# Reading the interface of a minibinder for a thioredoxin-like protein

The target is a thioredoxin-like fold domain-containing protein from Riemerella columbipharyngis, possibly a single domain of it.

Target sequence: MFQWCCTQVPLDSLDGIMKREPRYILMNIRSKNCVYCLMQMKRLNKDKDLMRQLNENVYFVEWELEAQPDFSFGGRLFSKNKSAGRYPGEKFIDVYLQEVKGEIGYPLWFVFDKNYNFIYHYFGLLPNKSIMEMVEVLLRQENEK

Starting minibinder, 85 residues: MKTINASIMFLKDGRILVIVQELDPSLPPNPGGPGYTEGRAIELKLPDDIDPSKIKPGVAVEITAPSADDDDIAEAVFEKLRELQ

Predicted structure:
């Protein structure tokens, strides 16, 4: 039974689920061999109340940048570029981080609204308290009719 | 003076959520990442002279603040946002 550990929505399922019930998307993207990414998920998984809030109130999507096969997001296809050797995940983050100066830090956090609009990014570890505060403000946004 | 990265989410009713990180060179980098502290969240009310519709969503800014106190961070964030609009 996955109930306590299975708040994550698979990236491949997200568009189908969003079509039926739109929610804010909280996305956590890890890189290969990322110690902070492992710490982030370990801390998150120990907080059952926070995991419940994620499951009930947003679509929490966690995936590895280098390992993601071709996928659709908001009806847009991200596929491996044969000639450049770029993976779908690399193309995806480039779309939203084009104008960001400096190095990308991991874990990478994105937030999208119910219409797939990009509204937030953050690099690095988030304390569970900060993740909860993020979920709470997104809930307030959703209570608007 | 503190070097702070501020990642900004615009909310309804003229509010923002800012997650701030302090630069700390003594912290180990992660792959491709900077030496920043763990983020903490501050919710702020935008002054009337800042129009969020004139600022690109998903903005993050590097600021210099006199301290890591919330009021000092808020004023530095607002000044930077005025520059961007």
């Amino acid at each position: 039974m996955f109930q306590w550990c299975c708040t994550q929505v698979p990236l491949d399922s997200l568009d189908g689920i969003m079509k039926r019930e739109p929610r804010y998307i909280l996305m956590n993207i890890r890189s290969k061999n990322c110690v902070y990414c492992l710490m982030q998920m370990k801390r998150l998984n120990k907080d059952k109340d926070l995991m419940r809030q994620l499951n009930e109130n947003v679509y929490f999507v966690e995936w590895e940048l280098e390992a993601q096969p071709d996928f659709s997001f908001g009806g847009r296809l991200f596929s491996k570029n044969k000639s450049a050797g770029r993976y779908p995940g690399e193309k995806f983050i480039d779309v939203y981080l084009q104008e960001v100066k400096g190095e990308i830090g991991y874990p990478l956090w994105f937030v999208f609204d119910k219409n797939y609009n990009f509204i937030y990014h953050y690099f690095g570890l988030l304390p569970n308290k900060s993740i909860m505060e993020m979920v709470e403000v997104l809930l307030r946004q959703e209570n608007e009719k | 003076m503190k070097t702070i990265n501020a990642s900004i989410m615009f909310l309804k009713d003229g509010r923002i959520l800012v997650i701030v990180q302090e630069l700390d060179p003594s912290l180990p980098p992660n792959p491709g990442g900077p030496g920043y502290t763990e983020g903490r969240a501050i919710e702020l009310k935008l002054p009337d002279d800042i129009d969020p519709s004139k600022i690109k969503p998903g903005v993050a800014v590097e600021i210099t603040a006199p301290s890591a106190d919330d009021d000092d961070i808020a004023e530095a964030v607002f000044e930077k946002l005025r520059e961007l609009q």

The target's site includes a strand carrying Y120 and Y122, a loop through P127, and a helix running from S130 to Q141. Every structure here, and every gain, loss or tie, is a computational estimate rather than a measurement. Each mutant changes the binder and is compared with the parent, the best design so far.

## 1. P31S+R40K

Binder loop residue P31 rests against target C34, while R40 grazes target S130. What does replacing both do?

The pair is predicted to improve binding and becomes the parent. S31 now meets target Y106, K40 still grazes S130, and binder M9 reaches target L138. Losing proline may let the loop settle differently, but neither change is tested alone.

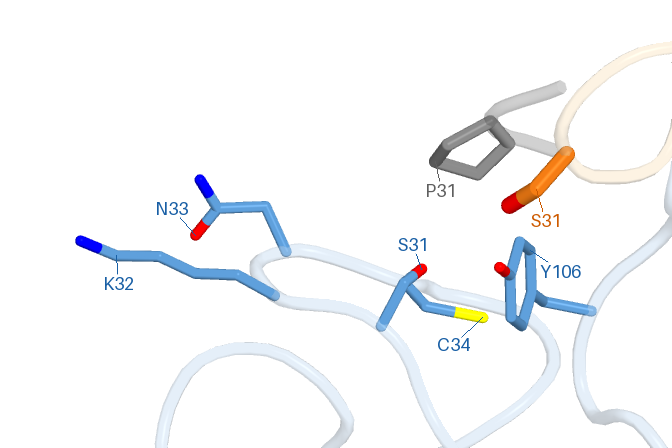
P31S near target C34 and Y106, with the old side chain gray, the new one orange and target residues blue. Here and below, any dashes link polar atoms that lie close in one sampled model; only those that persist from model to model count as bonds in the text.

## 2. S7W+L11N

On the binder's first strand, S7 touches target Y120 and hydrogen-bonds to the H121 backbone, and L11 lies against target V137 and Q141. How do tryptophan and asparagine fare?

The predicted loss is large, and no reliable bound structure emerges. Crowding at 7 or lost hydrophobic contact at 11 could be responsible.

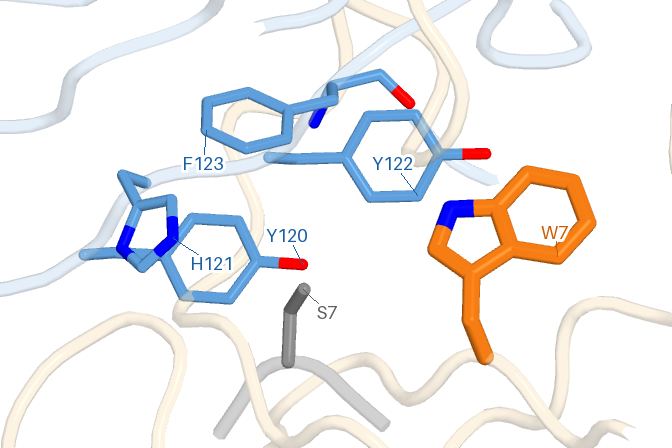
S7W laid onto the parent's pose, beside target Y120, H121, Y122 and F123.

## 3. S7L

What if leucine alone replaces the serine beside target Y120 and H121?

This is predicted to impair binding severely, again leaving the placement uncertain. Leucine is larger and has no hydroxyl, so the position probably needs something small, polar or both.

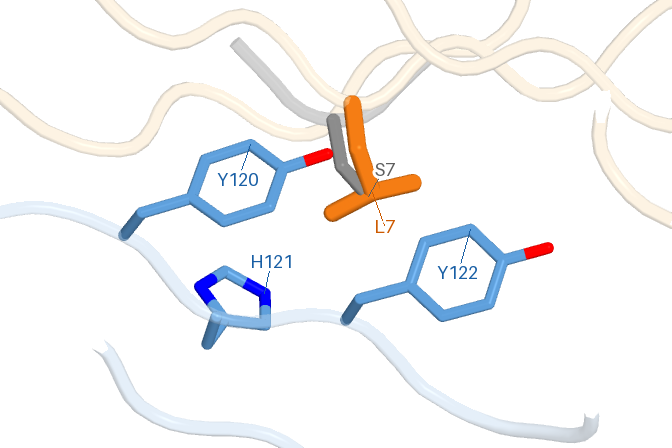
S7L beside target Y120, H121 and Y122.

## 4. E38L+A41R

Binder loop residue E38 forms a salt bridge with target R43 and touches L125 and P127. Strand residue A41 sits against target S130 and E133. What follows from leucine and arginine here?

The mutant comes out far behind in the prediction. L38 contacts target Y122 and P127 but cannot form the bridge, and R41 approaches the target's similarly charged R140. Both effects may hurt.

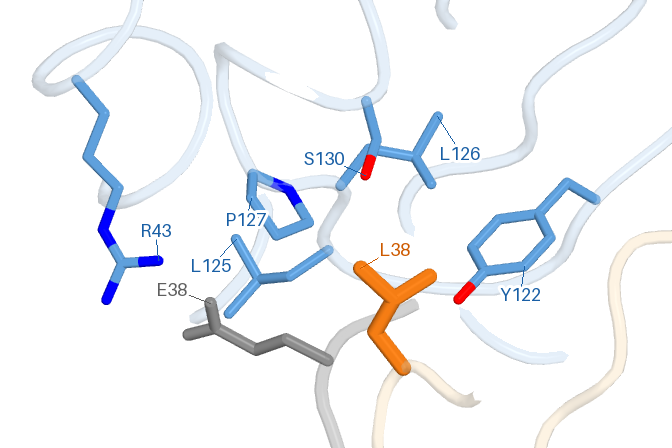
E38L among target R43, Y122, L125 and P127.

## 5. E38L+A41K

With E38 again giving up target R43, what does lysine do in A41's place against target S130 and E133?

The combination is predicted to be strongly deleterious. K41 pairs with E133, but the binder shifts, and its L17 and I19 lose target M134 and L126, respectively. A new salt bridge apparently cannot make up for the disturbance.

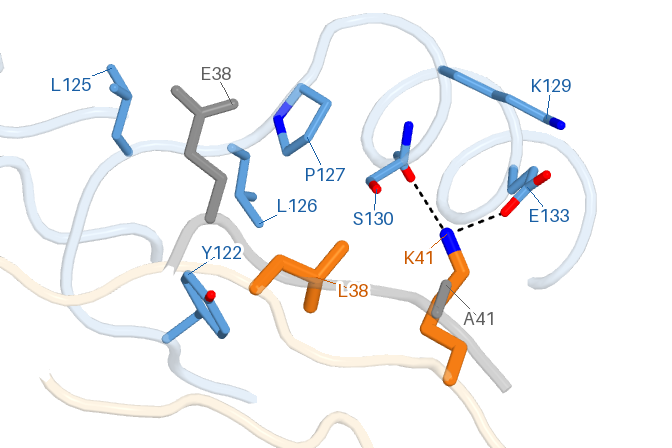
E38L+A41K near target Y122, P127, S130 and E133.

## 6. L11N+R15H

Binder L11 covers target V137 and Q141, while R15 lies near target R140 and pairs with E144. How do asparagine and histidine compare?

They are predicted to diminish binding sharply. N11 keeps only Q141, and H15 finds no lasting partner. Uncovering V137 and losing the ion pair are both plausible costs.

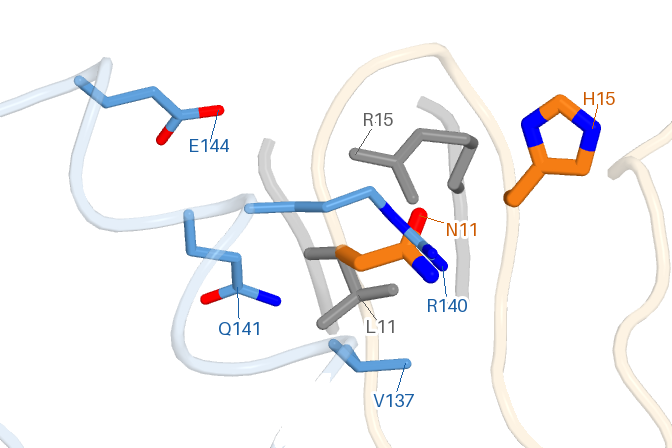
L11N+R15H facing target V137, R140, Q141 and E144.

## 7. L11V+I19M

Binder L11 spans target V137 and Q141, and I19, on the second strand, meets target Y120, Y122 and L126. What happens when both stay hydrophobic but change shape?

A large predicted loss results. V11 retains only V137, and neighboring binder K12 loses its backbone hydrogen bond to Q141. M19 trades target L126 for S130 and M134. Valine may be too short, though the pair cannot establish that.

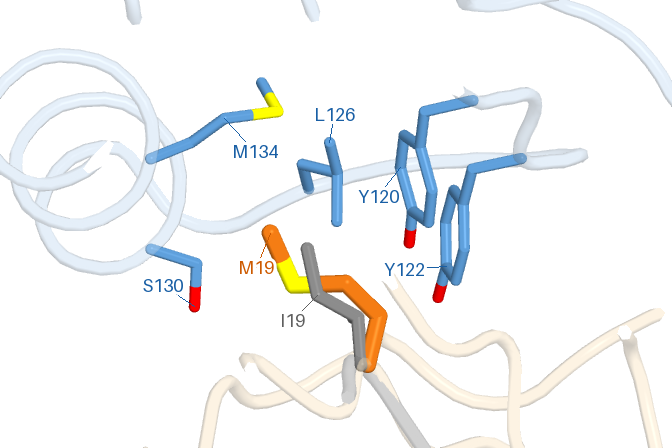
I19M among target Y120, Y122, L126, S130 and M134.

## 8. P29I+E43A

Binder P29 brushes target Y36, and E43 forms a salt bridge with target R140. What is the effect of isoleucine and alanine?

The prediction puts this mutant well behind. I29 makes no stable contact, and A43 only skims target E133. The missing bridge is a likely cause, although removing proline could also loosen the binder's loop.

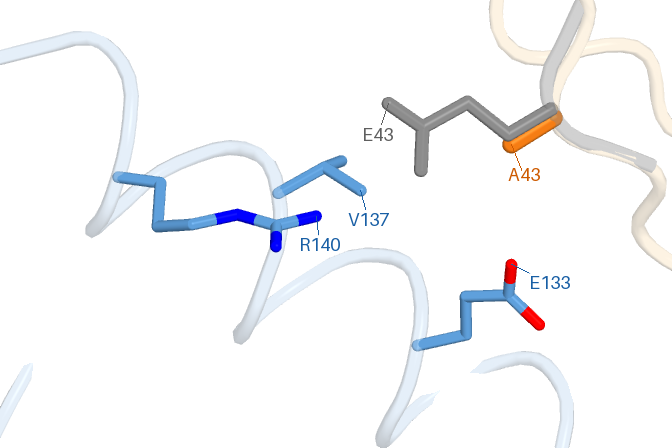
E43A opposite target E133, V137 and R140.

## 9. S7L+K56E

Binder S7 contacts target Y120 and H121, and K56 pairs with target E99. What if leucine at 7 accompanies a charge reversal at 56?

The changes are predicted to impair binding greatly, with no dependable model of the complex. E56 might repel E99, but S7L already does comparable harm alone, so little is learned about 56.

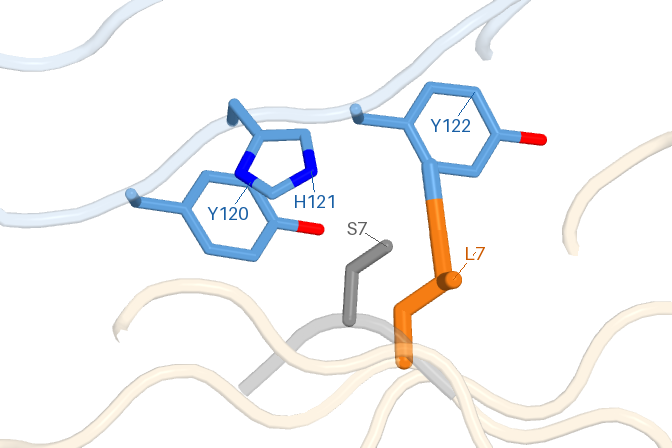
S7L next to target Y120, H121 and Y122.

## 10. A41Q

Binder A41 nestles against target S130 and E133. What does an uncharged glutamine do there?

It is predicted to diminish binding. Q41 hydrogen-bonds to E133, but binder G39 loses its backbone bond to S130, and L17 loses target V137. Extra bulk probably displaces the neighbors, which would also fit the arginine and lysine mutants.

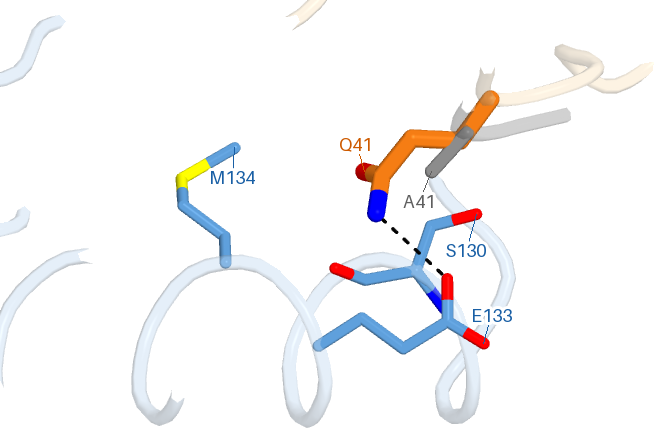
A41Q beside target S130, E133 and M134.

## 11. L17F

On the binder's second strand, L17 lies against target M134 and V137. How does an aromatic ring compare?

Phenylalanine is predicted to boost binding, and this mutant becomes the parent. F17 keeps both contacts and adds target E133, which binder A41 relinquishes. The broad ring probably covers the helix surface more fully.

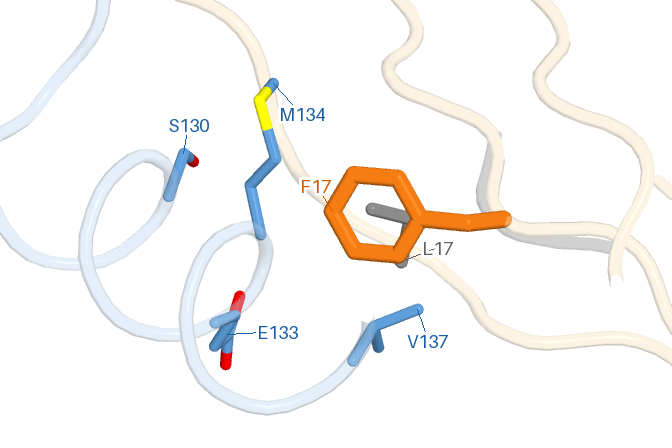
L17F against target E133, M134 and V137.

## 12. F17I+P28L

Binder F17 now covers target E133, M134 and V137, while P28 barely reaches target Y36. Where do isoleucine and leucine leave the design?

It falls far behind in the prediction, without a trustworthy bound arrangement. Isoleucine may cover the helix poorly, or the loop may depend on proline's rigidity.

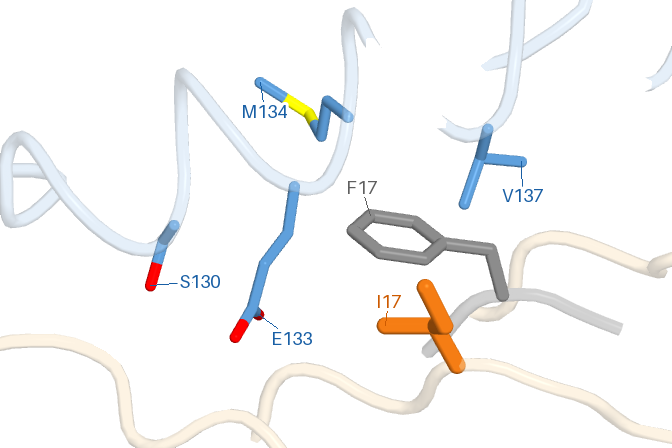
F17I near target S130, E133, M134 and V137.

## 13. I8E

Binder I8 only skirts target I119 and Y120. What does glutamate do at this strand position?

The change is predicted to be deleterious. E8 is just as peripheral, but adjacent binder M9 loses target V111 and M134. Isoleucine may help hold the strand in shape, an indirect role that the contacts cannot confirm.

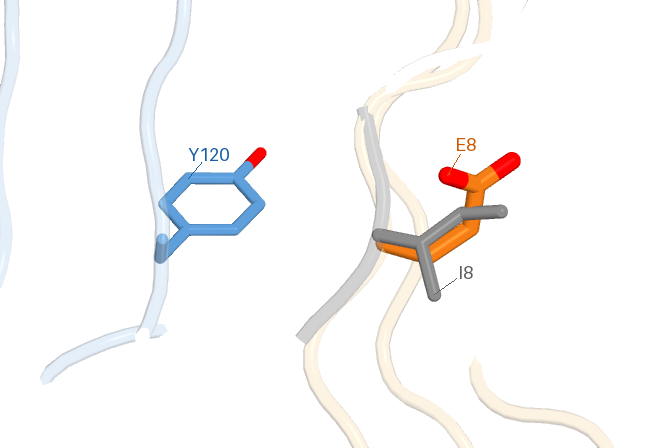
I8E near target Y120.

## 14. I19M

Binder I19 touches target Y120, Y122 and L126. What does methionine do on its own?

It is predicted to be neutral, so the parent stays. M19 keeps Y122 and L126 and exchanges Y120 for S130, suggesting some tolerance of hydrophobic shape. This points toward L11V as the trouble in mutant 7, although the parent has since changed.

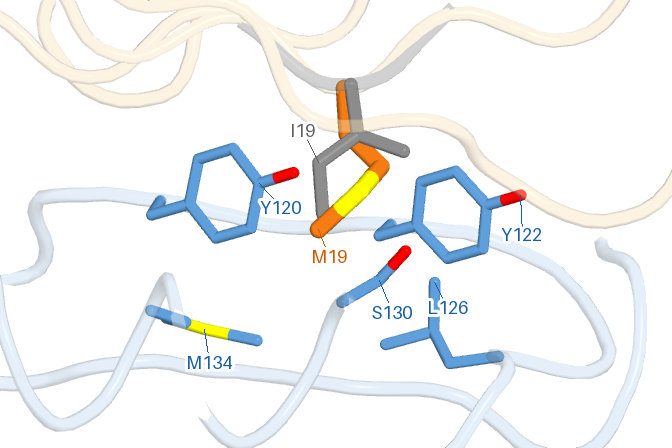
I19M surrounded by target Y120, Y122, L126 and S130.

## 15. K12P+P34K

Binder loop residue K12 touches and hydrogen-bonds to target Q141, whereas P34 has no consistent partner. What comes of swapping their residue types?

The swap gives a predicted gain and is carried forward. P12 still touches Q141, binder D13 now hydrogen-bonds to it, and K34 remains unengaged. Proline may organize the turn, but K34 could contribute indirectly.

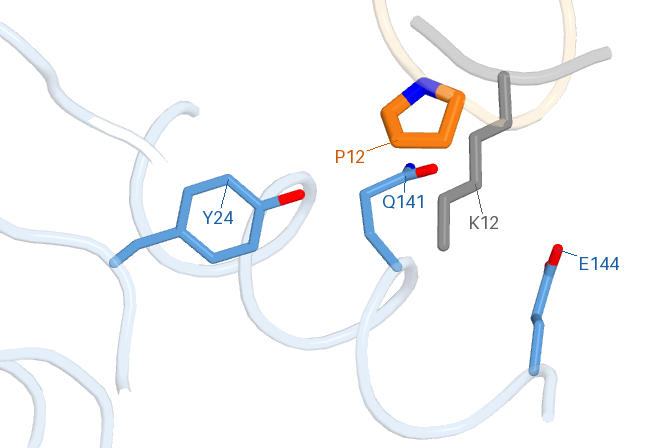
K12P near target Y24, Q141 and E144.

## 16. I19Q+G58W

Binder I19 contacts target Y120, Y122 and L126, and the backbone of G58 hydrogen-bonds to target I119 and H121. How do glutamine and tryptophan fare?

They are predicted to diminish binding substantially. Q19 bonds to target S130 but leaves Y120. W58 leans on target F118, I119 and H121, and the backbone bonds disappear. Those lost bonds, or polarity in a hydrophobic patch, could explain the result.

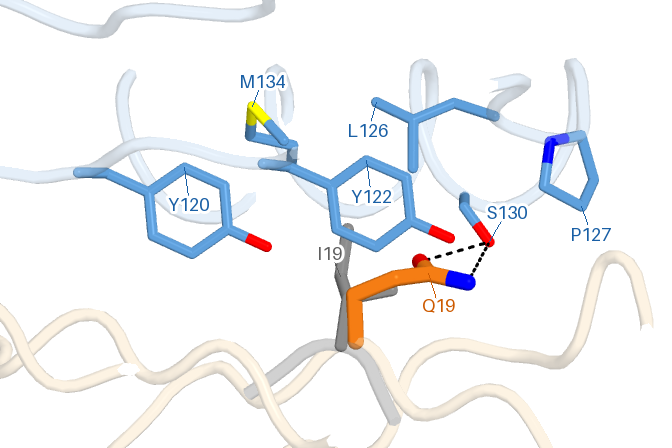
I19Q among target Y120, Y122, L126 and S130.

## 17. M9R+F17W

Binder M9 reaches target V111, I119, Y120, M134 and L138, and F17 covers E133, M134 and V137. What happens with arginine and tryptophan?

The predicted loss is severe, and the binder cannot be placed with confidence. Burying arginine's charge would be costly, and tryptophan may be too large.

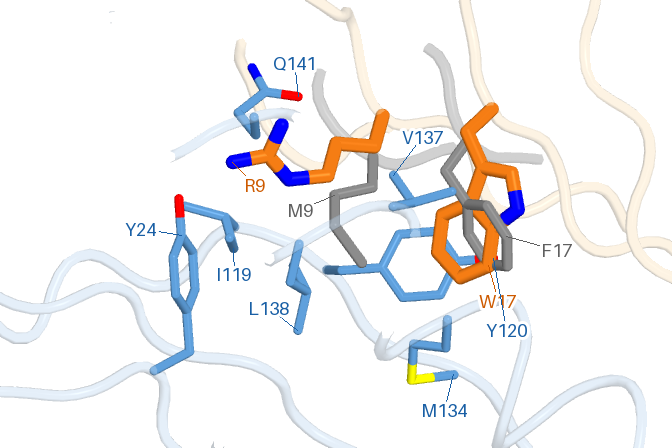
M9R+F17W near target I119, Y120, M134, V137 and L138.

## 18. I8K+M9F

Binder I8 skirts target I119 and Y120, while M9 fills the hydrophobic patch extending to target V111. What do lysine and phenylalanine bring?

The pair is predicted to impair binding heavily. K8 stays peripheral, F9 keeps the patch except V111, and binder D13 loses target Q141. A rigid ring may fit less well than methionine, but charge at 8 is also suspect, given I8E.

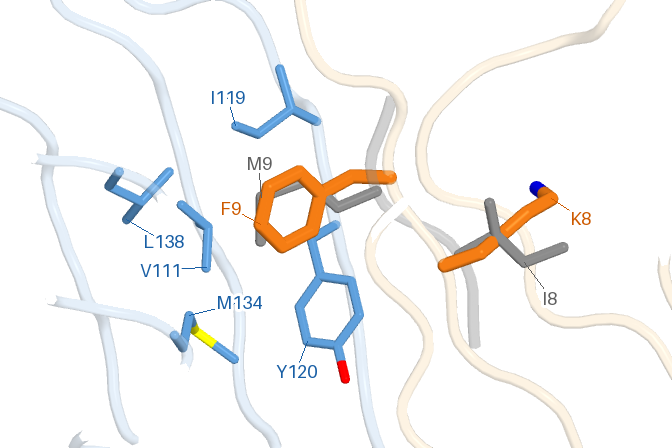
I8K+M9F near target V111, I119, Y120, M134 and L138.

## The resulting design

The best design is mutant 15, which carries P31S+R40K+L17F+K12P+P34K. It comes out far ahead of the start in the prediction, with a confidently modelled interface.

Final sequence: MKTINASIMFLPDGRIFVIVQELDPSLPPNSGGKGYTEGKAIELKLPDDIDPSKIKPGVAVEITAPSADDDDIAEAVFEKLRELQ

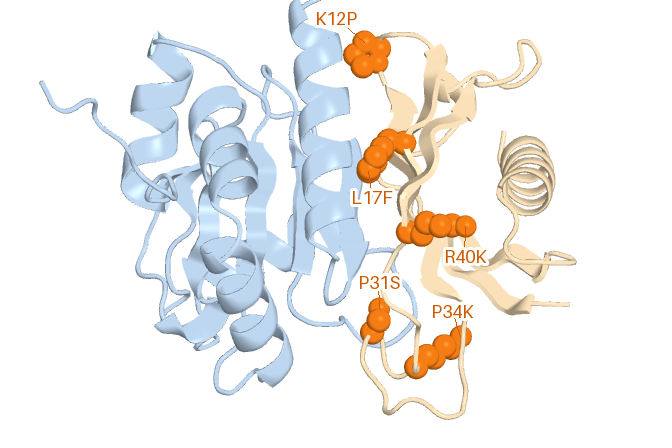
The final complex, with the target pale blue, the binder pale orange and side chains that differ from the start as orange spheres.

## What this target wants

The predictions favor a hydrophobic face on the binder's strands: flexible M9 reaching target Y120, M134 and L138, L11 against V137 and Q141, aromatic F17 along the helix, and isoleucine or methionine at 19 against Y122 and L126.

Around that face they favor small binder residues at S7, A41 and G58, and acidic E38 and E43 opposite target R43 and R140. Binder P12 and D13 suit the turn beside target Q141. Apart from S7 and A41, these surrounding preferences rest on combined changes.

The predictions argue against bulk at binder positions 7 and 41, charge at 8 and, less certainly, polar replacements in the hydrophobic face. A new hydrogen bond or salt bridge seems a poor trade when it disturbs the existing fit.